# Replacements in an antibody Fv against a Dactylosporangium cupin

The target is a cupin from Dactylosporangium: MRRIDATLTDLPNDSRLTGSVSGLHLAPPEDPQLHAYVVSFDAGGRTAWHAHERGQLLICTDGFGYVGTRDGHLIELKSGVSVWTDPGEEHWHGAGPQSTMTHVAVQTETPGSDSVRWLEPVASNPWDVQR

The starting Fv, with heavy (HC) and light (LC) chains each numbered sequentially: VH: DVQLQESGPSLVKPSQTLSLTCSVTGDLVKAGAWSWIRKFPGNRLEYMGFVAGSGYADYNPSLKSRISITRDTSKNQYYLDLNSVTTEDTATYYCANFFLTYWGQGTLVTVSA VL: DIVLTQSPATLSVTPGNSVSLSCRASQSVDKNLHWYQQKSHESPRLLIKYASKLASGIPSRFSGSGSGTDFTLSINSVETEDFGMYFCQQDYSEPLTFGGGTKLEIK

Backbone model:
Amino acid sequence: MRRIDATLTDLPNDSRLTGSVSGLHLAPPEDPQLHAYVVSFDAGGRTAWHAHERGQLLICTDGFGYVGTRDGHLIELKSGVSVWTDPGEEHWHGAGPQSTMTHVAVQTETPGSDSVRWLEPVASNPWDVQR
Amino acid sequence: DVQLQESGPSLVKPSQTLSLTCSVTGDLVKAGAWSWIRKFPGNRLEYMGFVAGSGYADYNPSLKSRISITRDTSKNQYYLDLNSVTTEDTATYYCANFFLTYWGQGTLVTVSA
Amino acid sequence: DIVLTQSPATLSVTPGNSVSLSCRASQSVDKNLHWYQQKSHESPRLLIKYASKLASGIPSRFSGSGSGTDFTLSINSVETEDFGMYFCQQDYSEPLTFGGGTKLEIK
């Protein structure tokens, strides 16, 4: 048993992320199949569209944000809310327009394969498609 | 490790439903997403779609009106159903995982009267 | 749909020489471009993922480069086992699409 001692670092501003985003990889090196991340988004910060072969668990620990799918469905993230996205389901997640948001992301990787398919950036104001 | 194997008829008549099975070993169908791809005569590859272990599925828009991809997690299998086939559906059909890393051996299906 | 155009359609090479295969996308696919090899009577085999990342178990004589619309697969010192079909594939935009292929054959 050991404590994971690390701090969030700013993530590169590339096609995978919009706005200011910081992160930390938590997965222990002994299990290359397990991936866990702490991700913190500044207001309006968000991921691109993406999918995970084995699904993704999101656990919001602070702030306010959203998870959205291609059919326009939105789930509000706030402290204590958990969301499961299905294997292959295209989704995005990030902070709302006026709040930061921090979540843990957990997923697994198929041996010899990949963990995530990254797609196009999410357009401005994705929360405006809420129903 | 992960192995996929296609099975089903090699000959189907026009207007019928083409039905194939993919058997998966070395991984659980319920834990992932699983694809079908076909290769036409002349080496053209077409991605057909996938099904998740949960039953969530998504399809190539060109096939959406006549395709169904389903699974049975208790048998560790997933399935392709392609309705209203024509001779233009003659192809080698492959099953694969979501990232197209692991492929089955392929099965030739001929659509002929 | 994103069209992937591979060139040349056929490439003849003497073993030991190096070659480059081209794939062009009709619109940007960022780095979501993957390369497969398919030999006669075999299933496709992943060579390169995300434009430049070597897949597990693939010899280092294979390499990939490019981003956006123009991509290259390079084979340094072609071996007799490398002859066959090569396909590019994009997964940036639905539907996932494949290139028409390049046949690598002995000169």

All structures and effects described here are model predictions, untested by experiment.

## HC A31W, HC A52M and LC Y50E

HC Ala31 grazes target Glu53, Arg54 and Pro87, HC Ala52 rests on that proline, and LC Tyr50 hydrogen-bonds to the target's Val116 backbone. In our computational screen, the three replacements are predicted to weaken binding greatly. The mutant has no reliable pose. Larger side chains may crowd target Pro87, but no single replacement can be blamed.

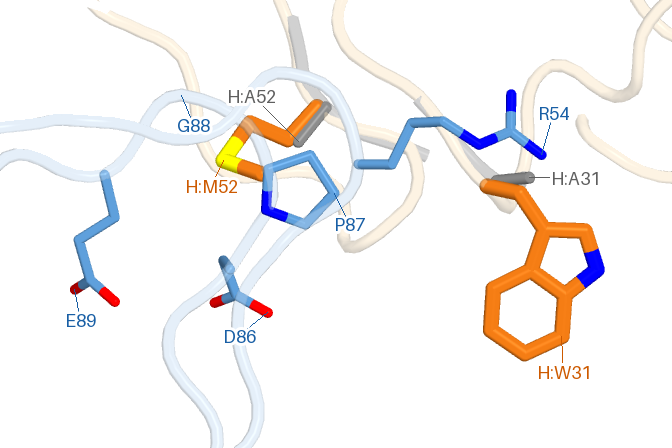
HC A31W and A52M, laid onto the earlier design's pose near target Arg54 and Asp86 to Glu89, with old side chains gray, new ones orange and target residues blue. The close-ups each come from a single predicted structure, whose polar contacts are dashed; the text follows the consensus of the predictions, so the two can differ.

## HC A31S

This replacement adds a hydroxyl to HC Ala31, at the fringe of target Glu53, Arg54 and Pro87. In the modelled complex, it is a roughly affinity-neutral change. Serine makes the same marginal contacts and apparently finds no useful partner. The starting design remains the template.

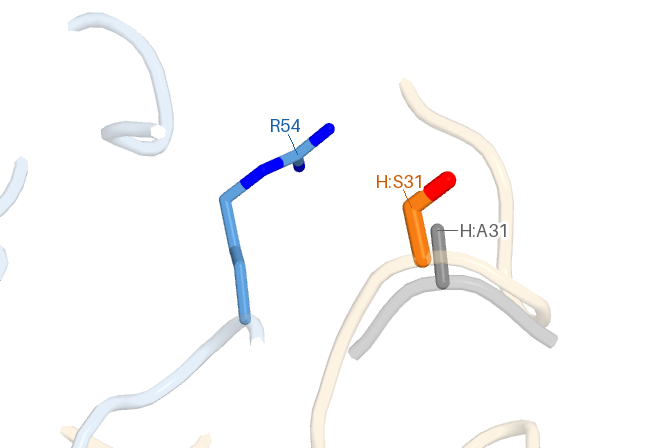
HC A31S beside target Arg54.

## HC F99R, LC K49Q and LC Y92H

HC Phe99, in CDR-H3, lies against target Glu53 and Asp114 to Arg117. Framework residue LC Lys49 skims target Ser113 and Asp114, while LC Tyr92 leans on target Leu119 and Glu120. After these replacements, predicted affinity is far lower. No dependable pose emerges. An arginine facing target Arg117 could trade aromatic packing for repulsion, though the LC changes may contribute.

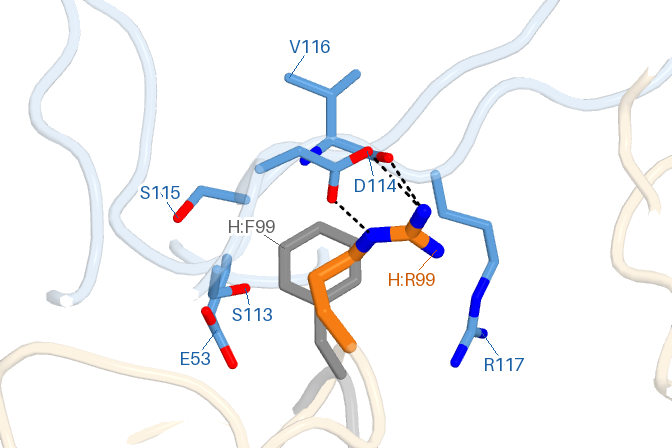
HC F99R with target Glu53 and Ser113 to Arg117.

## HC F50G and HC F99L

HC Phe50 covers target Gly88, and HC Phe99 meets target Glu53 and Asp114 to Arg117. The predicted binding outcome, compared with the template, is a large loss. The model cannot place this mutant with confidence. Removing both rings probably strips away too much packing surface.

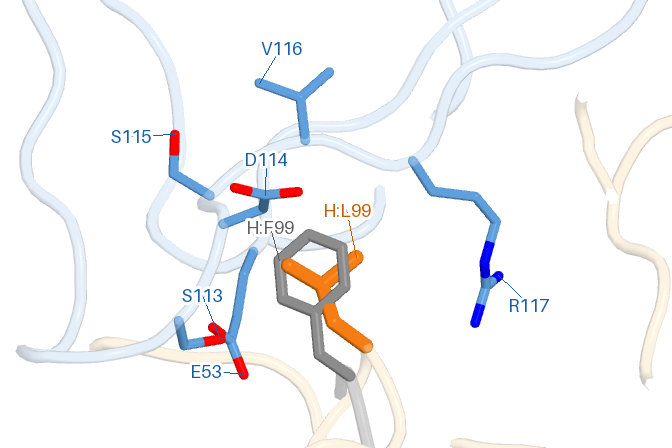
HC F99L with target Glu53 and Ser113 to Arg117.

## LC Y50F

This CDR-L2 replacement removes the hydroxyl through which LC Tyr50 bonds to the target's Val116 backbone. The computed affinity conferred by Y50F exceeds that of the template. The new ring settles against target Asp114, suggesting that the hydrogen bond does not repay the cost of taking a hydroxyl out of water. This mutant becomes the template.

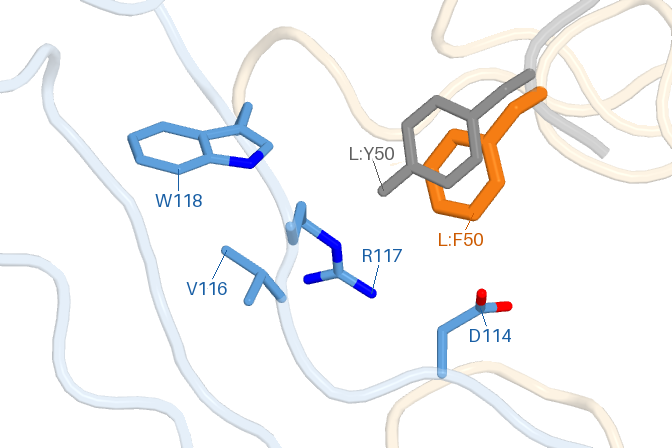
LC Y50F with target Asp114, Val116, Arg117 and Trp118.

## HC A31S and LC E94K

HC Ala31 only brushes the target, while LC Glu94, in CDR-L3, sits near the like-charged target Glu90. With both replacements in place, the binder is predicted to outperform the template. HC Ser31 stays peripheral, LC Lys94 has no lasting contact, and LC Leu96 leaves target Arg117. Since A31S alone is about neutral, relief of charge repulsion by E94K is the likelier cause. Both are carried forward.

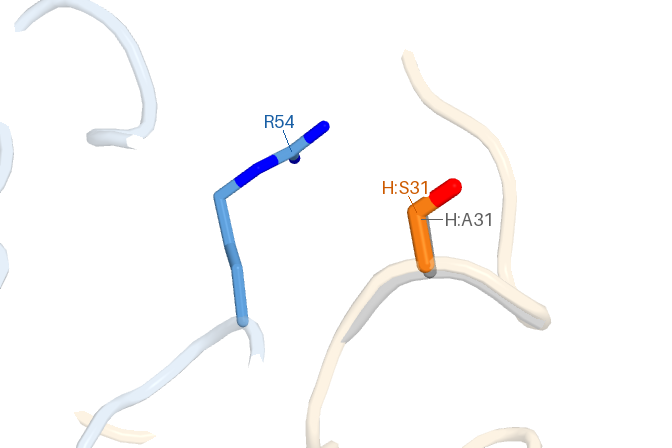
HC A31S near target Arg54.

## HC Y102H

HC Tyr102, at the end of CDR-H3, hydrogen-bonds to the backbone of target Pro111. In our screen, Y102H is predicted to weaken binding. Histidine holds no steady contact. The hydrogen bonds from HC Asn97 and Thr101 to target Ser113 also disappear, as does the one from the HC Phe98 backbone to target Glu53. Tyrosine's reach probably helps seat the whole loop, and the template keeps it.

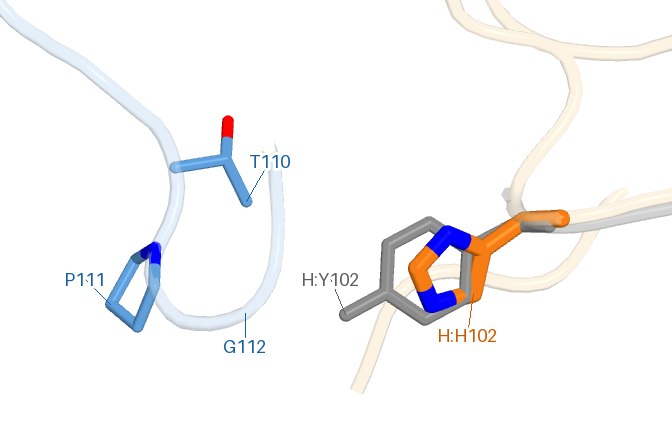
HC Y102H with target Thr110, Pro111 and Gly112.

## HC D27Q, HC Y56K and LC F50L

HC Asp27 forms a salt bridge with target Arg54, HC Tyr56 lies over target Asp86 and Glu89, and LC Phe50 touches target Asp114. For the modelled complex, this combination is an affinity-enhancing change.

HC Gln27 hydrogen-bonds to target Arg54 and Thr110 and packs against the latter. HC Lys56 forms a salt bridge with target Glu89, and LC Lys94 now forms one with target Glu90. LC Leu50 has no persistent contact, and HC Asn97 loses its bond to target Ser113. Better charge matching along the acidic loop and glutamine's longer reach plausibly outweigh those losses, although their shares cannot be separated. All three replacements enter the template.

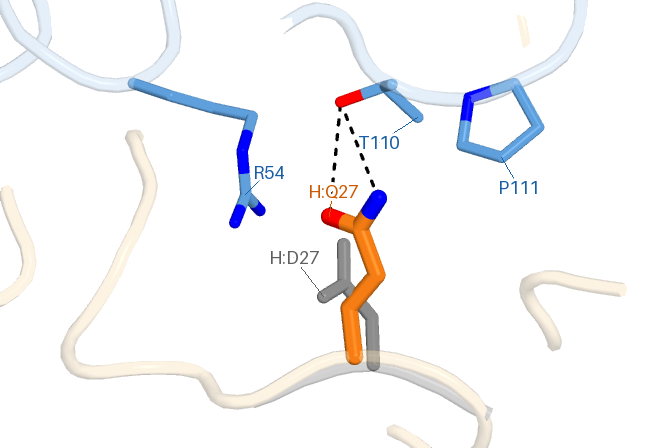
HC D27Q with target Arg54, Thr110 and Pro111.

## LC D91G

LC Asp91, in CDR-L3, packs against target Arg117 and forms a salt bridge with it. After D91G, the expected affinity is much lower. Glycine only grazes target Arg117 to Leu119, and renewed packing of LC Leu96 on the arginine does not compensate. This lone replacement points to the salt bridge as an anchor, though glycine may also loosen the loop.

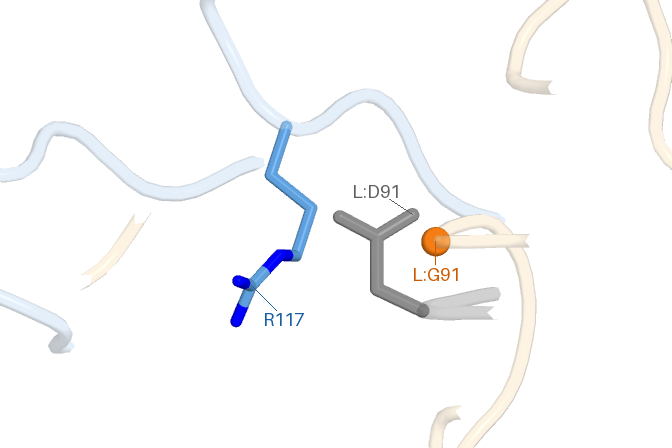
LC D91G beside target Arg117.

## HC Y102K and LC K49N

HC Tyr102 rests on target Thr110 and Pro111 and bonds to the proline's backbone. In this template, LC Lys49 bonds to the target's Ser113 backbone and lies against target Asp114 in a salt bridge. Relative to the template, the computed binding outcome is a loss.

HC Lys102 hardly reaches target Pro111, LC Asn49 offers only a hydrogen bond to target Asp114, and the HC Phe98 backbone releases target Glu53. Both sites give up interactions, so either could be responsible.

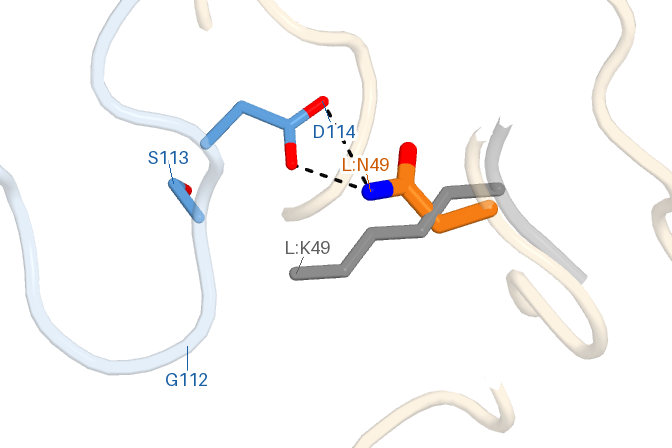
LC K49N with target Gly112, Ser113 and Asp114.

## HC G32H and HC F99Y

HC Gly32 lightly touches target Glu53 and Pro87, and HC Phe99 fits against target Glu53 and Asp114 to Arg117. The predicted affinity conferred by this pair trails far behind the template's. There is no trustworthy pose to inspect. Histidine may not fit in a glycine's space, or the added hydroxyl may disturb a snug site.

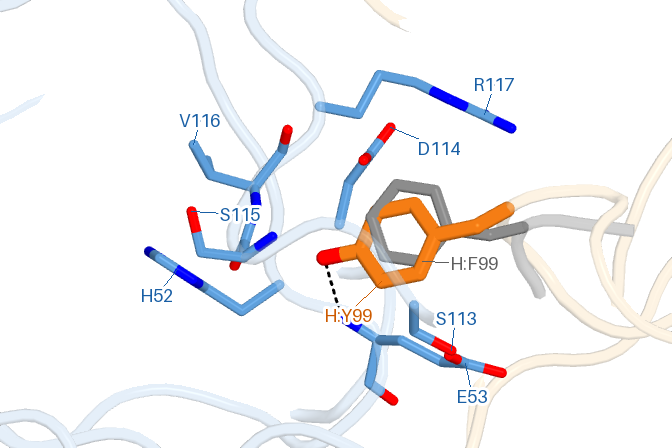
HC F99Y with target His52, Glu53 and Ser113 to Arg117.

## HC F98H and HC F99P

HC Phe98 contacts target Ala51, Glu53, Gly88 and Arg117, and its backbone hydrogen-bonds to that glutamate and arginine. Neighbouring HC Phe99 extends the packing along target Asp114 to Val116. With these replacements in place, the binder is expected to underperform the template by a wide margin. Its placement is uncertain. Proline may distort CDR-H3, while histidine offers a smaller, more polar ring.

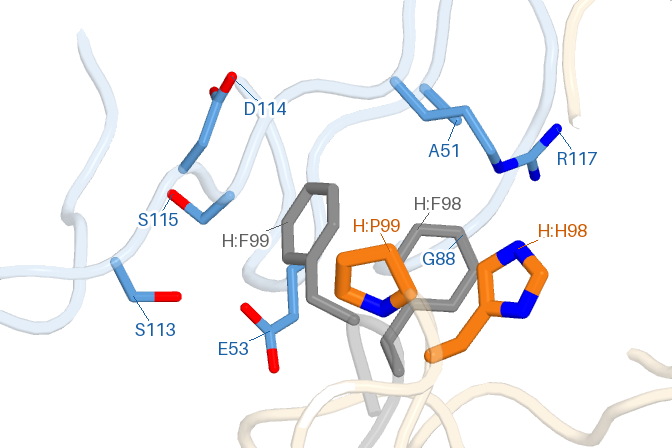
HC F98H and F99P with target residues including Ala51, Glu53, Gly88 and Arg117.

## HC A33Y, HC F98I and HC T101Y

HC Ala33 touches target Pro87 and shares a backbone-to-backbone hydrogen bond with target Glu53. HC Phe98 sits among target Ala51, Glu53, Gly88 and Arg117, and HC Thr101 touches and hydrogen-bonds to target Ser113. The screen predicts that these replacements sharply weaken binding. No convincing pose results. Tyrosines at two compact sites could clash, and isoleucine lacks a flat packing face, but the effects are confounded.

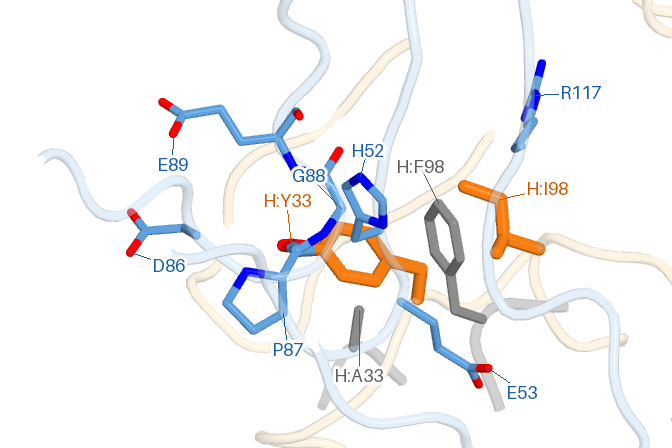
HC A33Y and F98I with target His52, Glu53, Asp86 to Glu89 and Arg117.

## HC Q27R and LC K94Y

HC Gln27 hydrogen-bonds to target Arg54 and Thr110, and LC Lys94 pairs with target Glu90. In the computed complex, the double replacement is an affinity-reducing change. HC Arg27 brings positive charge close to target Arg54, and LC Tyr94 finds no stable partner. LC Leu96 regains target Arg117, while LC Lys49 loses its bond to target Ser113. New repulsion and the missing salt bridge are both plausible causes.

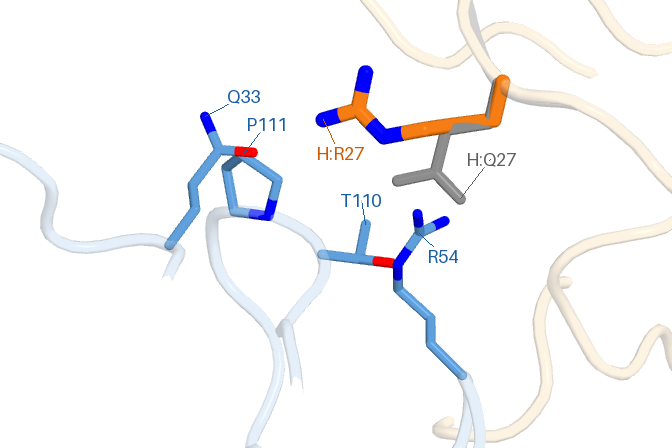
HC Q27R with target Gln33, Arg54, Thr110 and Pro111.

## HC F50I and LC D91R

HC Phe50, in CDR-H2, lies over target Gly88, and LC Asp91 holds target Arg117 through packing and a salt bridge. After these replacements, predicted affinity is far lower. The model finds no credible placement for the mutant. Reversing the charge opposite target Arg117 probably turns attraction into repulsion, consistent with the result for D91G, though losing the HC ring may add to the cost.

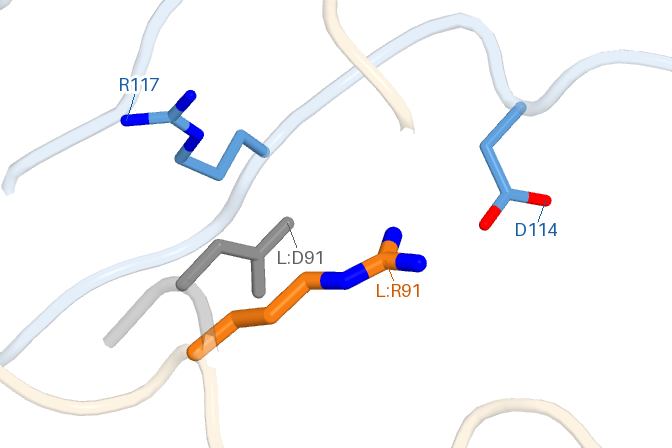
LC D91R with target Asp114 and Arg117.

## HC S31N and LC Y92F

HC Ser31 skirts target Glu53, Arg54 and Pro87, while LC Tyr92 lies on target Leu119 and Glu120. Against the template, the modelled binding outcome is roughly a wash. HC Asn31 remains marginal and LC Phe92 preserves the packing, so the hydroxyl seems dispensable. HC Lys56 gains a salt bridge to target Asp86 without evident net benefit. The template is unchanged.

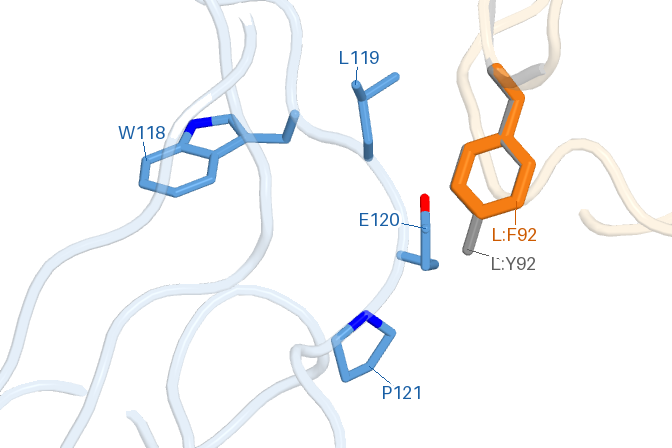
LC Y92F with target Trp118, Leu119, Glu120 and Pro121.

## HC A33S and HC F99L

HC Ala33 meets target Pro87 and the Glu53 backbone, and HC Phe99 spans target Glu53 and Asp114 to Arg117. The computed affinity conferred by this pair trails that of the template.

HC Ser33 keeps the backbone bond and adds hydrogen bonds to the backbones of target Glu53, Pro87 and Gly88. HC Leu99 still touches target Asp114 to Arg117 but no longer reaches Glu53. LC Leu96 returns to target Arg117, and LC Lys49 releases target Ser113. The smaller packing surface may cost more than serine's bonds repay, though neither replacement is isolated. Neither is kept.

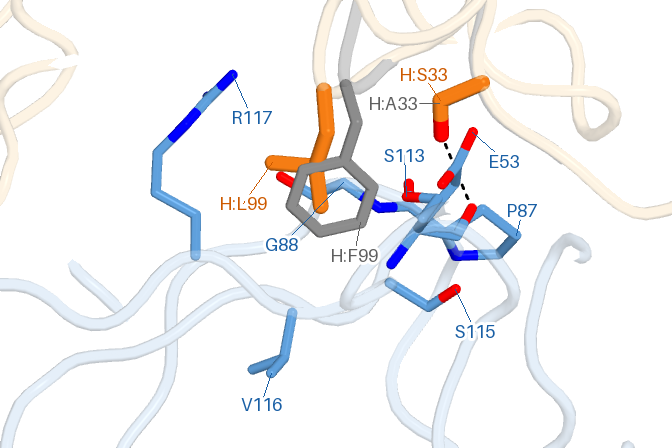
HC F99L and A33S with target Glu53, Pro87, Gly88, Ser113 and Ser115 to Arg117.

## HC D27Q, A31S and Y56K with LC Y50L and E94K

The best design carries these five replacements: VH: DVQLQESGPSLVKPSQTLSLTCSVTGQLVKSGAWSWIRKFPGNRLEYMGFVAGSGKADYNPSLKSRISITRDTSKNQYYLDLNSVTTEDTATYYCANFFLTYWGQGTLVTVSA VL: DIVLTQSPATLSVTPGNSVSLSCRASQSVDKNLHWYQQKSHESPRLLIKLASKLASGIPSRFSGSGSGTDFTLSINSVETEDFGMYFCQQDYSKPLTFGGGTKLEIK

It is predicted to bind far better than the starting Fv, and its interface is confidently modelled.

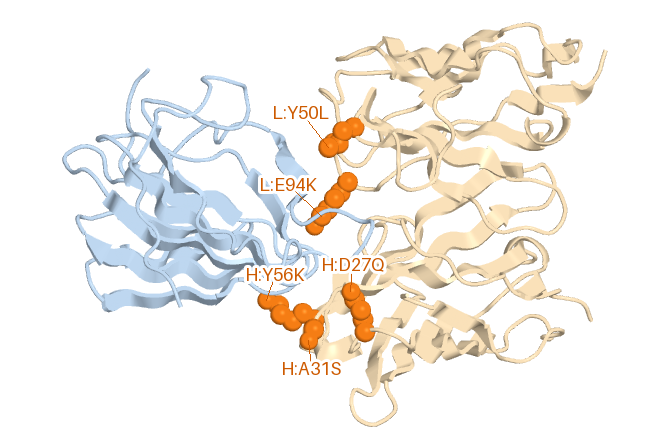
The whole final complex, with the target pale blue, the binder pale orange and side chains that differ from the start as orange spheres.

The predictions favor an aromatic core of HC Phe98 and Phe99 between target Glu53 and Arg117, with LC Asp91 pairing with that arginine. HC Tyr102 is preferred against target Pro111. Single replacements support the aspartate and tyrosine, whereas the case for the phenylalanines rests on their contacts and on combined mutants.

Around this core, the models favor lysines at HC 56, LC 94 and LC 49, facing target Glu89, Glu90 and Asp114 respectively. The best design also has a long, neutral hydrogen-bonding side chain at HC 27 and a nonpolar one at LC 50. HC 31 tolerates alanine, serine or asparagine, and LC 92 accepts tyrosine or phenylalanine.

The predictions argue against positive charge facing target Arg54 or Arg117, negative charge beside target Glu90, added bulk around target Pro87, and giving up the CDR-H3 aromatic residues or the acid at LC 91.